Student: How does a binder grip a patch where greasy, hydroxyl-bearing and charged side chains are mixed across helices and loops? Burying the greasy ones pays, but any polar group stripped of water needs a new partner. My target is a TIGR02647 family protein from Pseudomonadota.

Its sequence is: MSLTTEEVDDINLLAQFNLGNTLEGLKVHQREASPNIIAAAERLHQRGLITMDDGGYLTSLGLEAAEQAQRLLTILRA

The starting design, an 84-residue helical minibinder, is: SSEAKEKIKEIIRRLMEAAKKEGSDPIVKEYVERMMKEARASPRELYEAFHEFLSEMAENGISISKELKELLIELQREIKRALQ

The two are predicted to dock like this:
Amino acid sequence: MSLTTEEVDDINLLAQFNLGNTLEGLKVHQREASPNIIAAAERLHQRGLITMDDGGYLTSLGLEAAEQAQRLLTILRA
Amino acid sequence: SSEAKEKIKEIIRRLMEAAKKEGSDPIVKEYVERMMKEARASPRELYEAFHEFLSEMAENGISISKELKELLIELQREIKRALQ
């Protein structure tokens, strides 16, 4: 089992949220962002993980996903 | 600990008072009351309610005052300490 390019992009975007201050949110600037990042934000929104199709806040489900991603990356990068 | 729980409850009480004083949107008042209820249960359930509140504010286009935002930042900090 291997990660798809889309799954990698989705995890990378989730990992960019500041879990120390989730009130910060995140904004994907469509004029500056790559098509892959724009598409990742749209997928995260469609799945109910973030509040807007270009970022916003993590939902409750999005927080759980982002925490698991950061926990995994912390272990892998140790 | 019971000290962490009491500090969290104090911050939520301050949120309730500020929301009432400002005449905040009923959704804000509803979620602050829910957070008080969850504070008695567990820090994890409280933190989930915290993020449901952020989601609801964004979805309904509700802005919050600087005072409420500062209290929410303080609350988030204390919840995270309780989760450690």

Tutor: All structures and binding effects here are computed, and only experiments could confirm them. We compare each mutant with the parent sequence, the best design so far. Mutations are always in the binder.

Student: Is the Leu46Val plus Tyr47Arg mutant predicted to retain less affinity than the parent sequence?

Tutor: Yes, less. These mutations shrink a hydrophobic side chain and replace a ring with a charge in helix 3. Neither design docks convincingly, so the ranking is tentative and has no contacts to explain it.

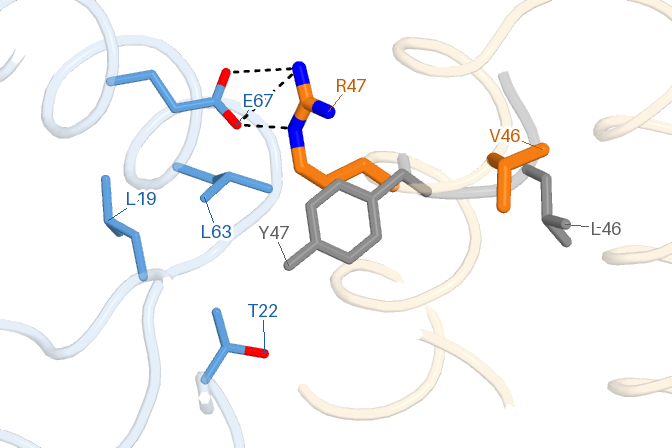
Leu46Val and Tyr47Arg with target Leu19, Thr22, Leu63 and Glu67; in close-ups, old side chains are gray, new ones orange and target residues blue. Dashes in these pictures mark polar contacts in a single prediction; the text follows the consensus of the predictions, so the two can differ.

Student: Up, down or flat: predicted binding after His51Gln?

Tutor: Down. An amide replaces a ring in helix 3, but with placement still uncertain, the cause is unclear.

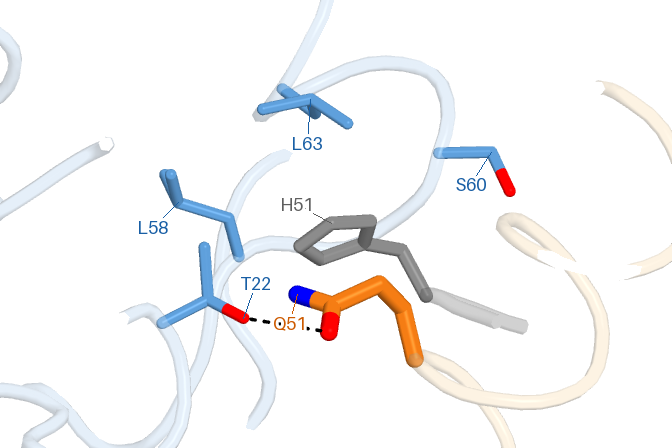
His51Gln with target Thr22, Leu58, Ser60 and Leu63.

Student: With Tyr47Arg alone, should we expect improvement?

Tutor: No, expect a decline, even without Leu46Val. Again there is no dependable pose to interpret.

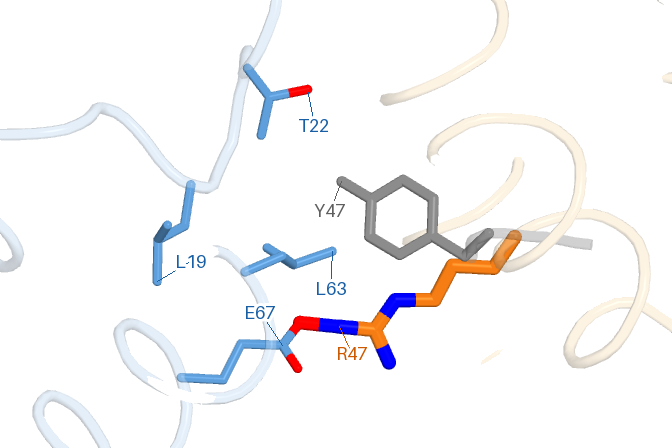
Tyr47Arg with target Leu19, Thr22, Leu63 and Glu67.

Student: In the model, do Glu52Leu and Gln76Glu tighten or loosen the complex?

Tutor: They loosen it. Helix 3 loses a negative charge and helix 4 gains one, but docking stays unresolved and neither mutation can be singled out.

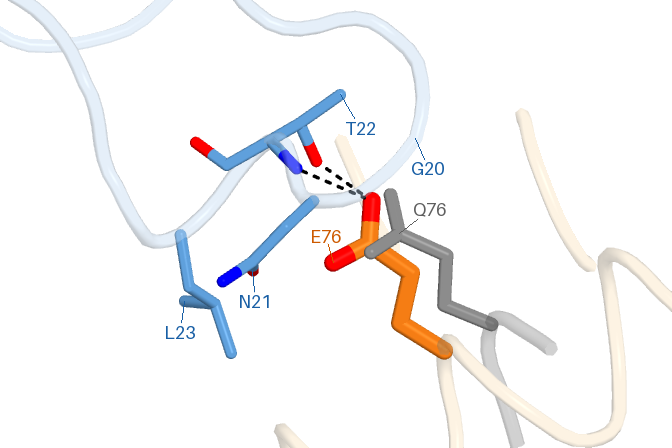
Gln76Glu with target Gly20, Asn21, Thr22 and Leu23.

Student: Would Ser55Thr make the modelled complex more or less stable?

Tutor: Less stable. Threonine adds a methyl group in helix 3, though without a trustworthy pose I cannot call that a clash.

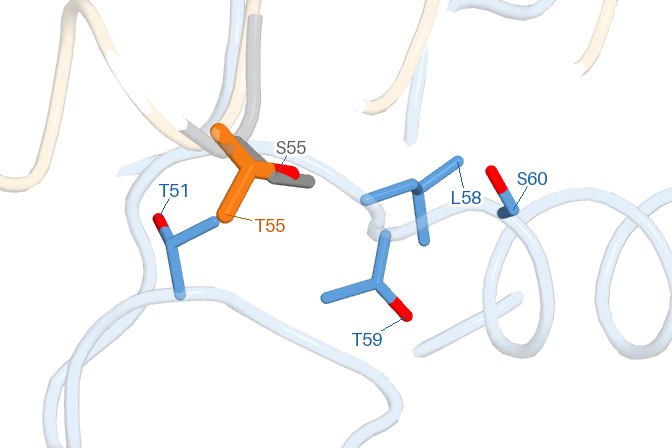
Ser55Thr with target Thr51, Leu58, Thr59 and Ser60.

Student: Are Phe50Thr, Ser55Glu and Leu72Lys together a predicted gain or loss?

Tutor: Seemingly a loss. Helices 3 and 4 give up hydrophobic bulk and acquire charges, and the binder still finds no definite seat.

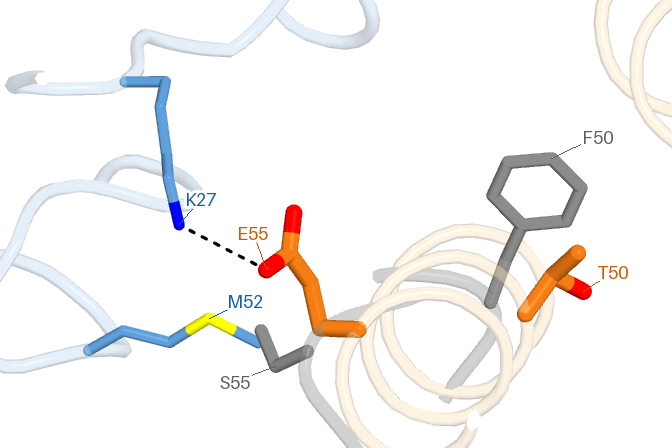
Ser55Glu and Phe50Thr with target Lys27 and Met52, the old binder laid onto the new pose.

Student: Does the Tyr47Pro plus Ile73Pro mutant retain less computed affinity?

Tutor: Yes, less. Proline breaks a helix's backbone hydrogen bonding, so it may disturb helices 3 and 4, though docking remains too uncertain to say. The starting design is still the parent sequence.

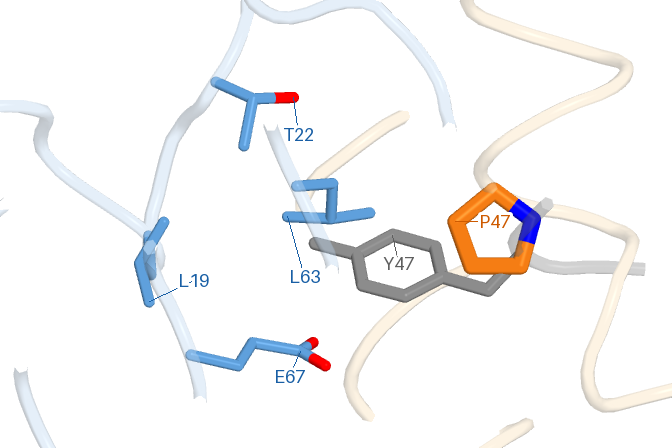
Tyr47Pro with target Leu19, Thr22, Leu63 and Glu67.

Student: Which way does predicted binding go after Glu59Ile?

Tutor: Up, and it carries forward. The binder now takes a credible pose, yet its Ile59, in helix 3, makes no persistent contact with the target. Removing a charge near the interface might help, but the contacts don't establish that.

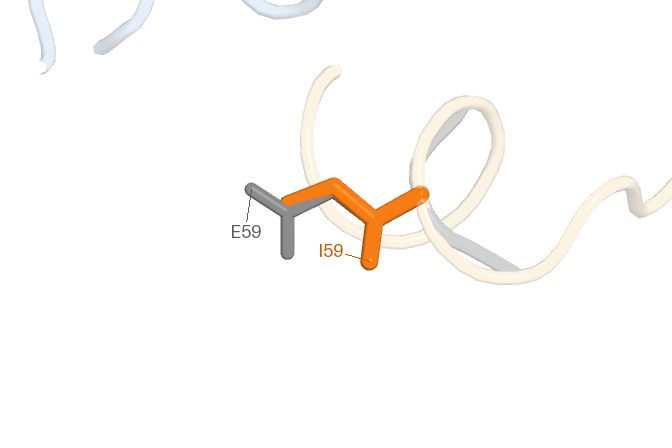
Glu59Ile, with no target residue close enough to draw.

Student: Should we expect Leu54Ile with Ser55Ala to improve the binder?

Tutor: Yes, improvement is expected, and both stay. In helix 3, Ile54 rests against target Leu23 and Tyr57, as leucine did. Ser55 only grazed target Thr51, Leu58 and Thr59, whereas Ala55 nestles against Thr59. Binder Ile59 now reaches target Thr51, while binder Leu72 leaves target Leu23. A small nonpolar residue may fit best at 55, consistent with the threonine and glutamate mutants, but this pair shares the credit.

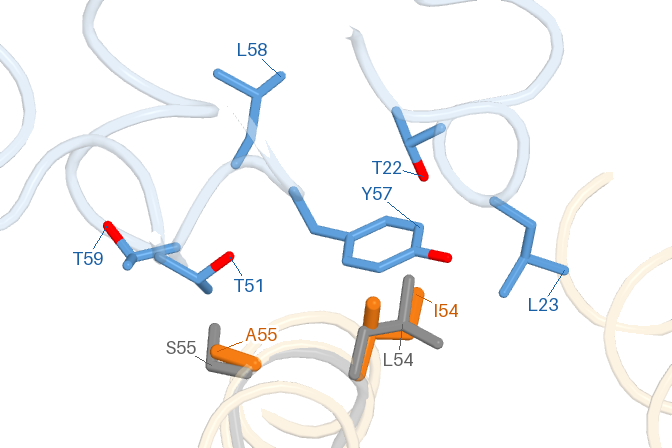
Leu54Ile and Ser55Ala with target Leu23, Thr51, Tyr57 and Thr59.

Student: Do Arg44Leu and Gln76Ile tighten or loosen the modelled complex?

Tutor: They loosen it greatly, and the pose becomes unreliable. In the parent sequence, Arg44 in helix 3 forms salt bridges with target Glu64 and Glu67. Gln76 in helix 4 lies against target Asn21 and hydrogen-bonds to target Thr22, including its backbone. Hydrocarbon side chains can supply neither salt bridges nor hydrogen bonds, so either loss could be responsible.

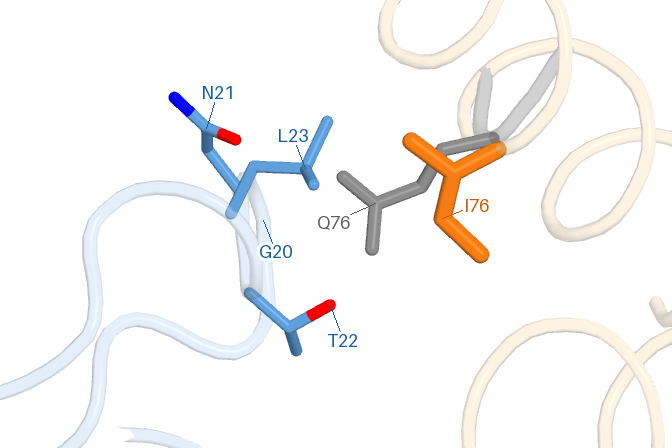
Gln76Ile with target Gly20, Asn21, Thr22 and Leu23, the mutant laid onto the earlier design's pose.

Student: Would Glu52Asp make the predicted complex more or less stable?

Tutor: More stable, so it is kept. Glu52 in helix 3 just brushes target Ser60, whereas Asp52 hydrogen-bonds to it. The charge is unchanged, so the shorter side chain probably positions the carboxylate better.

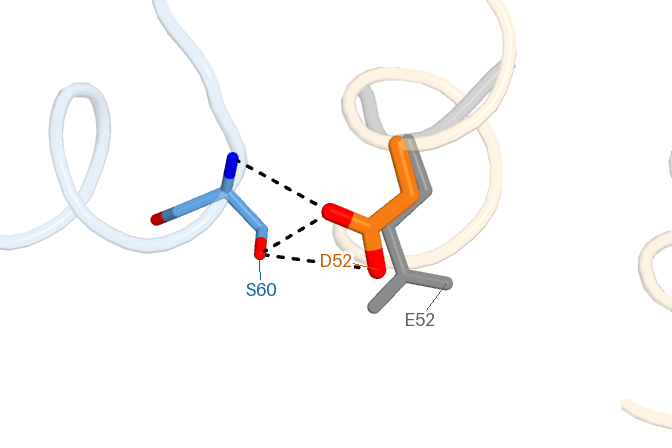
Glu52Asp with target Ser60.

Student: Is Ile11Leu with His51Gln a gain or a loss in the model?

Tutor: Seemingly a gain, and both join the parent sequence. Position 11, in helix 1, has no lasting target contact either way. Gln51 preserves histidine's hydrogen bond to target Thr22 and its packing against Thr22, Ser60 and Leu63, and adds a hydrogen bond to the backbone of target Leu58. Binder Leu72 also returns to target Leu23. His51Gln alone fared worse in the starting design, so any benefit may require an already seated binder, or Ile11Leu may contribute.

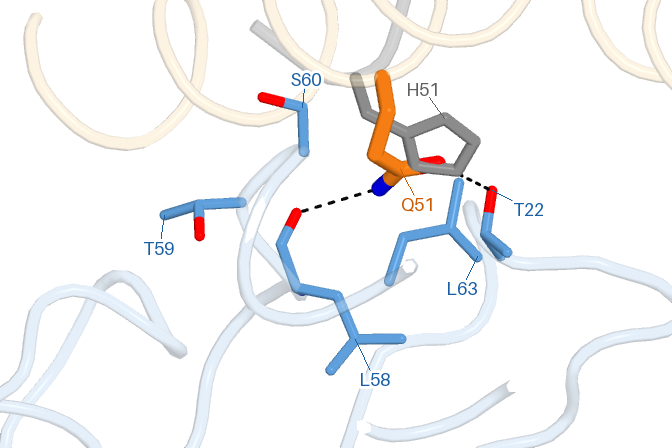
His51Gln with target Thr22, Leu58, Ser60 and Leu63.

Student: Is the Ile54Val plus Lys69Leu mutant predicted to retain less affinity?

Tutor: Yes, far less, and it no longer docks convincingly. In the parent sequence, Ile54 covers target Leu23 and Tyr57, and Lys69 in helix 4 also leans on that leucine. Valine is a carbon smaller, and leucine lacks lysine's reach and charge. Either may spoil the fit around target Leu23.

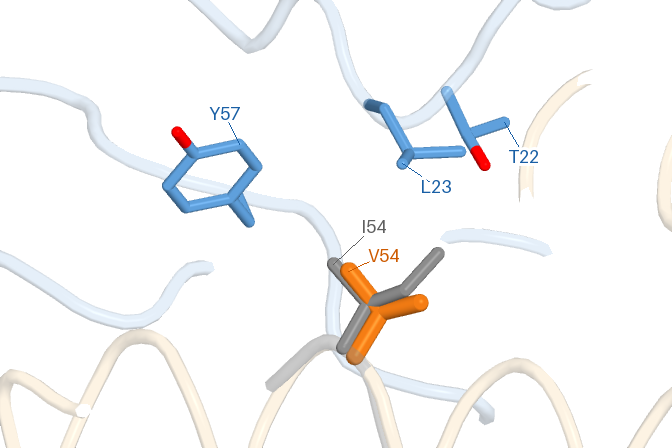
Ile54Val with target Thr22, Leu23 and Tyr57, the mutant laid onto the earlier design's pose.

Student: Up, down or flat: computed binding after Tyr47Arg in this parent sequence?

Tutor: Down. Like tyrosine, arginine contacts target Leu63, and it adds salt bridges to target Glu64 and Glu67. However, binder Arg44 loses its bridge to Glu67, and binder Ile73 slips off target Leu23. The arginines may compete, or the ring may simply cover Leu63 better. Extra salt bridges need not add up to a better interface.

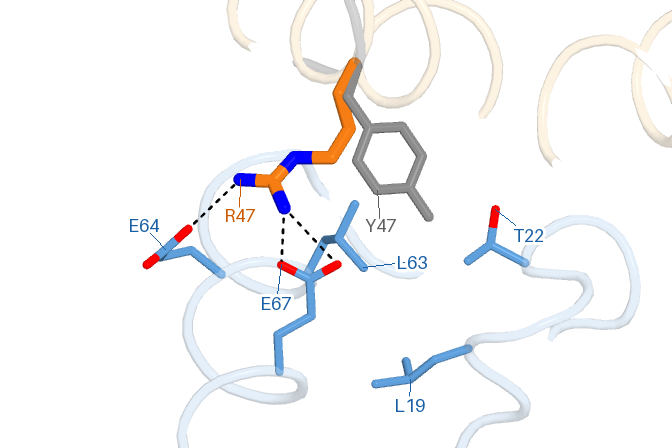
Tyr47Arg with target Leu63, Glu64 and Glu67.

Student: Should we expect improvement from Ala4Ile, Ile8Met and Lys80Leu?

Tutor: Yes, improvement is expected, and all three carry forward. Positions 4 and 8, in helix 1, have no regular target contact before or after. In helix 4, Lys80's hydrogen bond to the backbone of target Leu19 gives way to leucine's faint contact with target Leu19 and Gly20. The contacts don't explain the gain; better packing within the binder is one possibility.

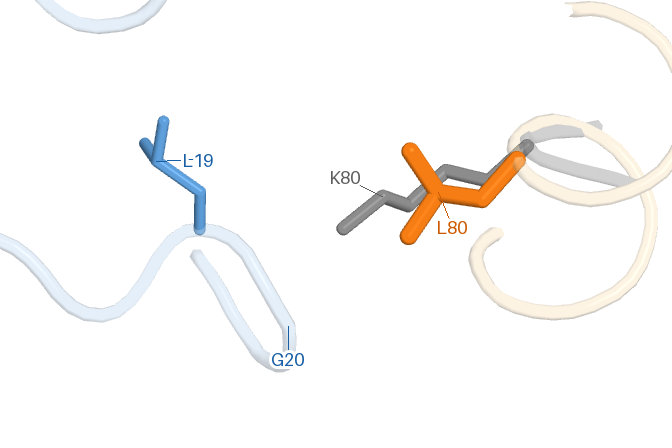
Lys80Leu with target Leu19 and Gly20.

Student: In the model, do Arg13Glu and Glu48Arg tighten or loosen the complex?

Tutor: They tighten it, and both are kept. Position 13, in helix 1, makes no sustained target contact in either form. In helix 3, Glu48 only skims target Ser60, while Arg48 lies against it and forms a salt bridge with target Glu64, although binder Ile73 loses touch with target Leu23. A positive charge plausibly suits this acidic neighborhood, but the two mutations' effects cannot be separated.

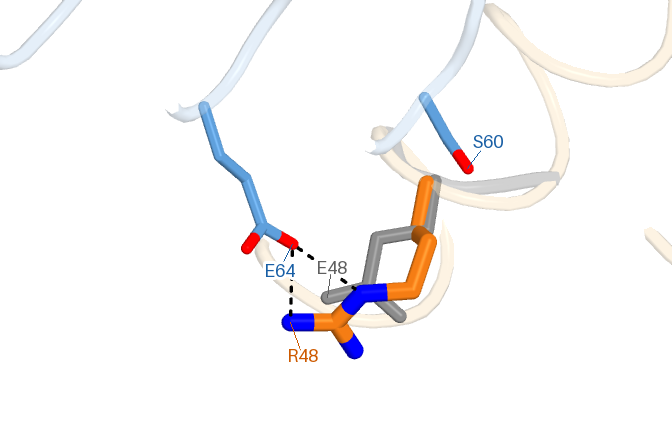
Glu48Arg with target Ser60 and Glu64.

Student: Would Phe53Leu make the modelled complex more or less stable?

Tutor: About equally stable, so the parent sequence stands. Neither side chain at this helix 3 position consistently touches the target, which may explain the tolerance.

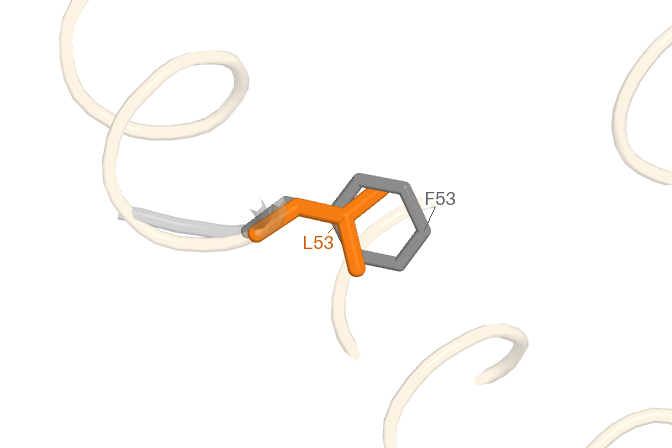
Phe53Leu, with no target residue close enough to draw.

Student: Which design is best overall?

Tutor: The one produced by adding Arg13Glu and Glu48Arg. It is predicted to bind far better than the start, with a confidently modelled interface.

Its sequence is: SSEIKEKMKELIERLMEAAKKEGSDPIVKEYVERMMKEARASPRELYRAFQDFIAEMAINGISISKELKELLIELQREILRALQ

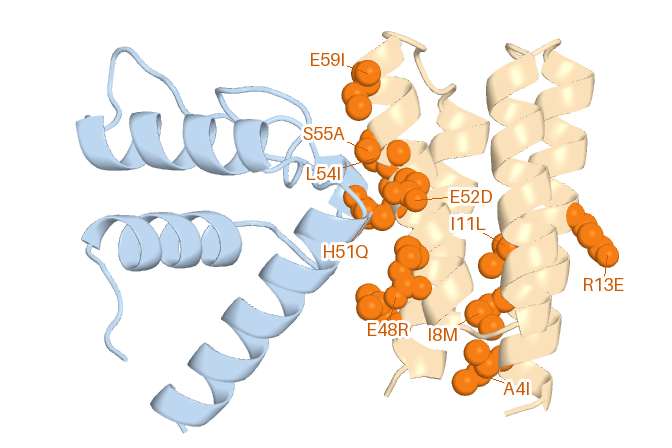
The final complex, with the target pale blue, the binder pale orange and side chains that differ from the start as orange spheres.

Student: So what does this target want from a binder?

Tutor: The predictions favor an interface carried by helices 3 and 4, with close packing around target Leu23 from binder Phe50, Ile54, Lys69 and Leu72. Binder Ile54 and Ala58 meet target Tyr57, little Ala55 fits against target Thr59, hydrophobic Ile59 meets target Thr51, and aromatic Tyr47 covers target Leu63.

They also favor polar side chains of the right length. Binder Gln51 hydrogen-bonds to target Thr22 and the Leu58 backbone, binder Asp52 to target Ser60, and binder Gln76 to target Thr22 and the Leu19 backbone. Binder Arg44 and Arg48 pair with target Glu67 and Glu64 respectively, although Arg44 sits near the like charge of target Arg71.

They argue against arginine at binder position 47 and, more tentatively, prolines within the helices or larger residues at 55. The steepest predicted losses come from making 44 and 76 hydrophobic together, and from shrinking 54 while replacing Lys69, so those are the changes to avoid most.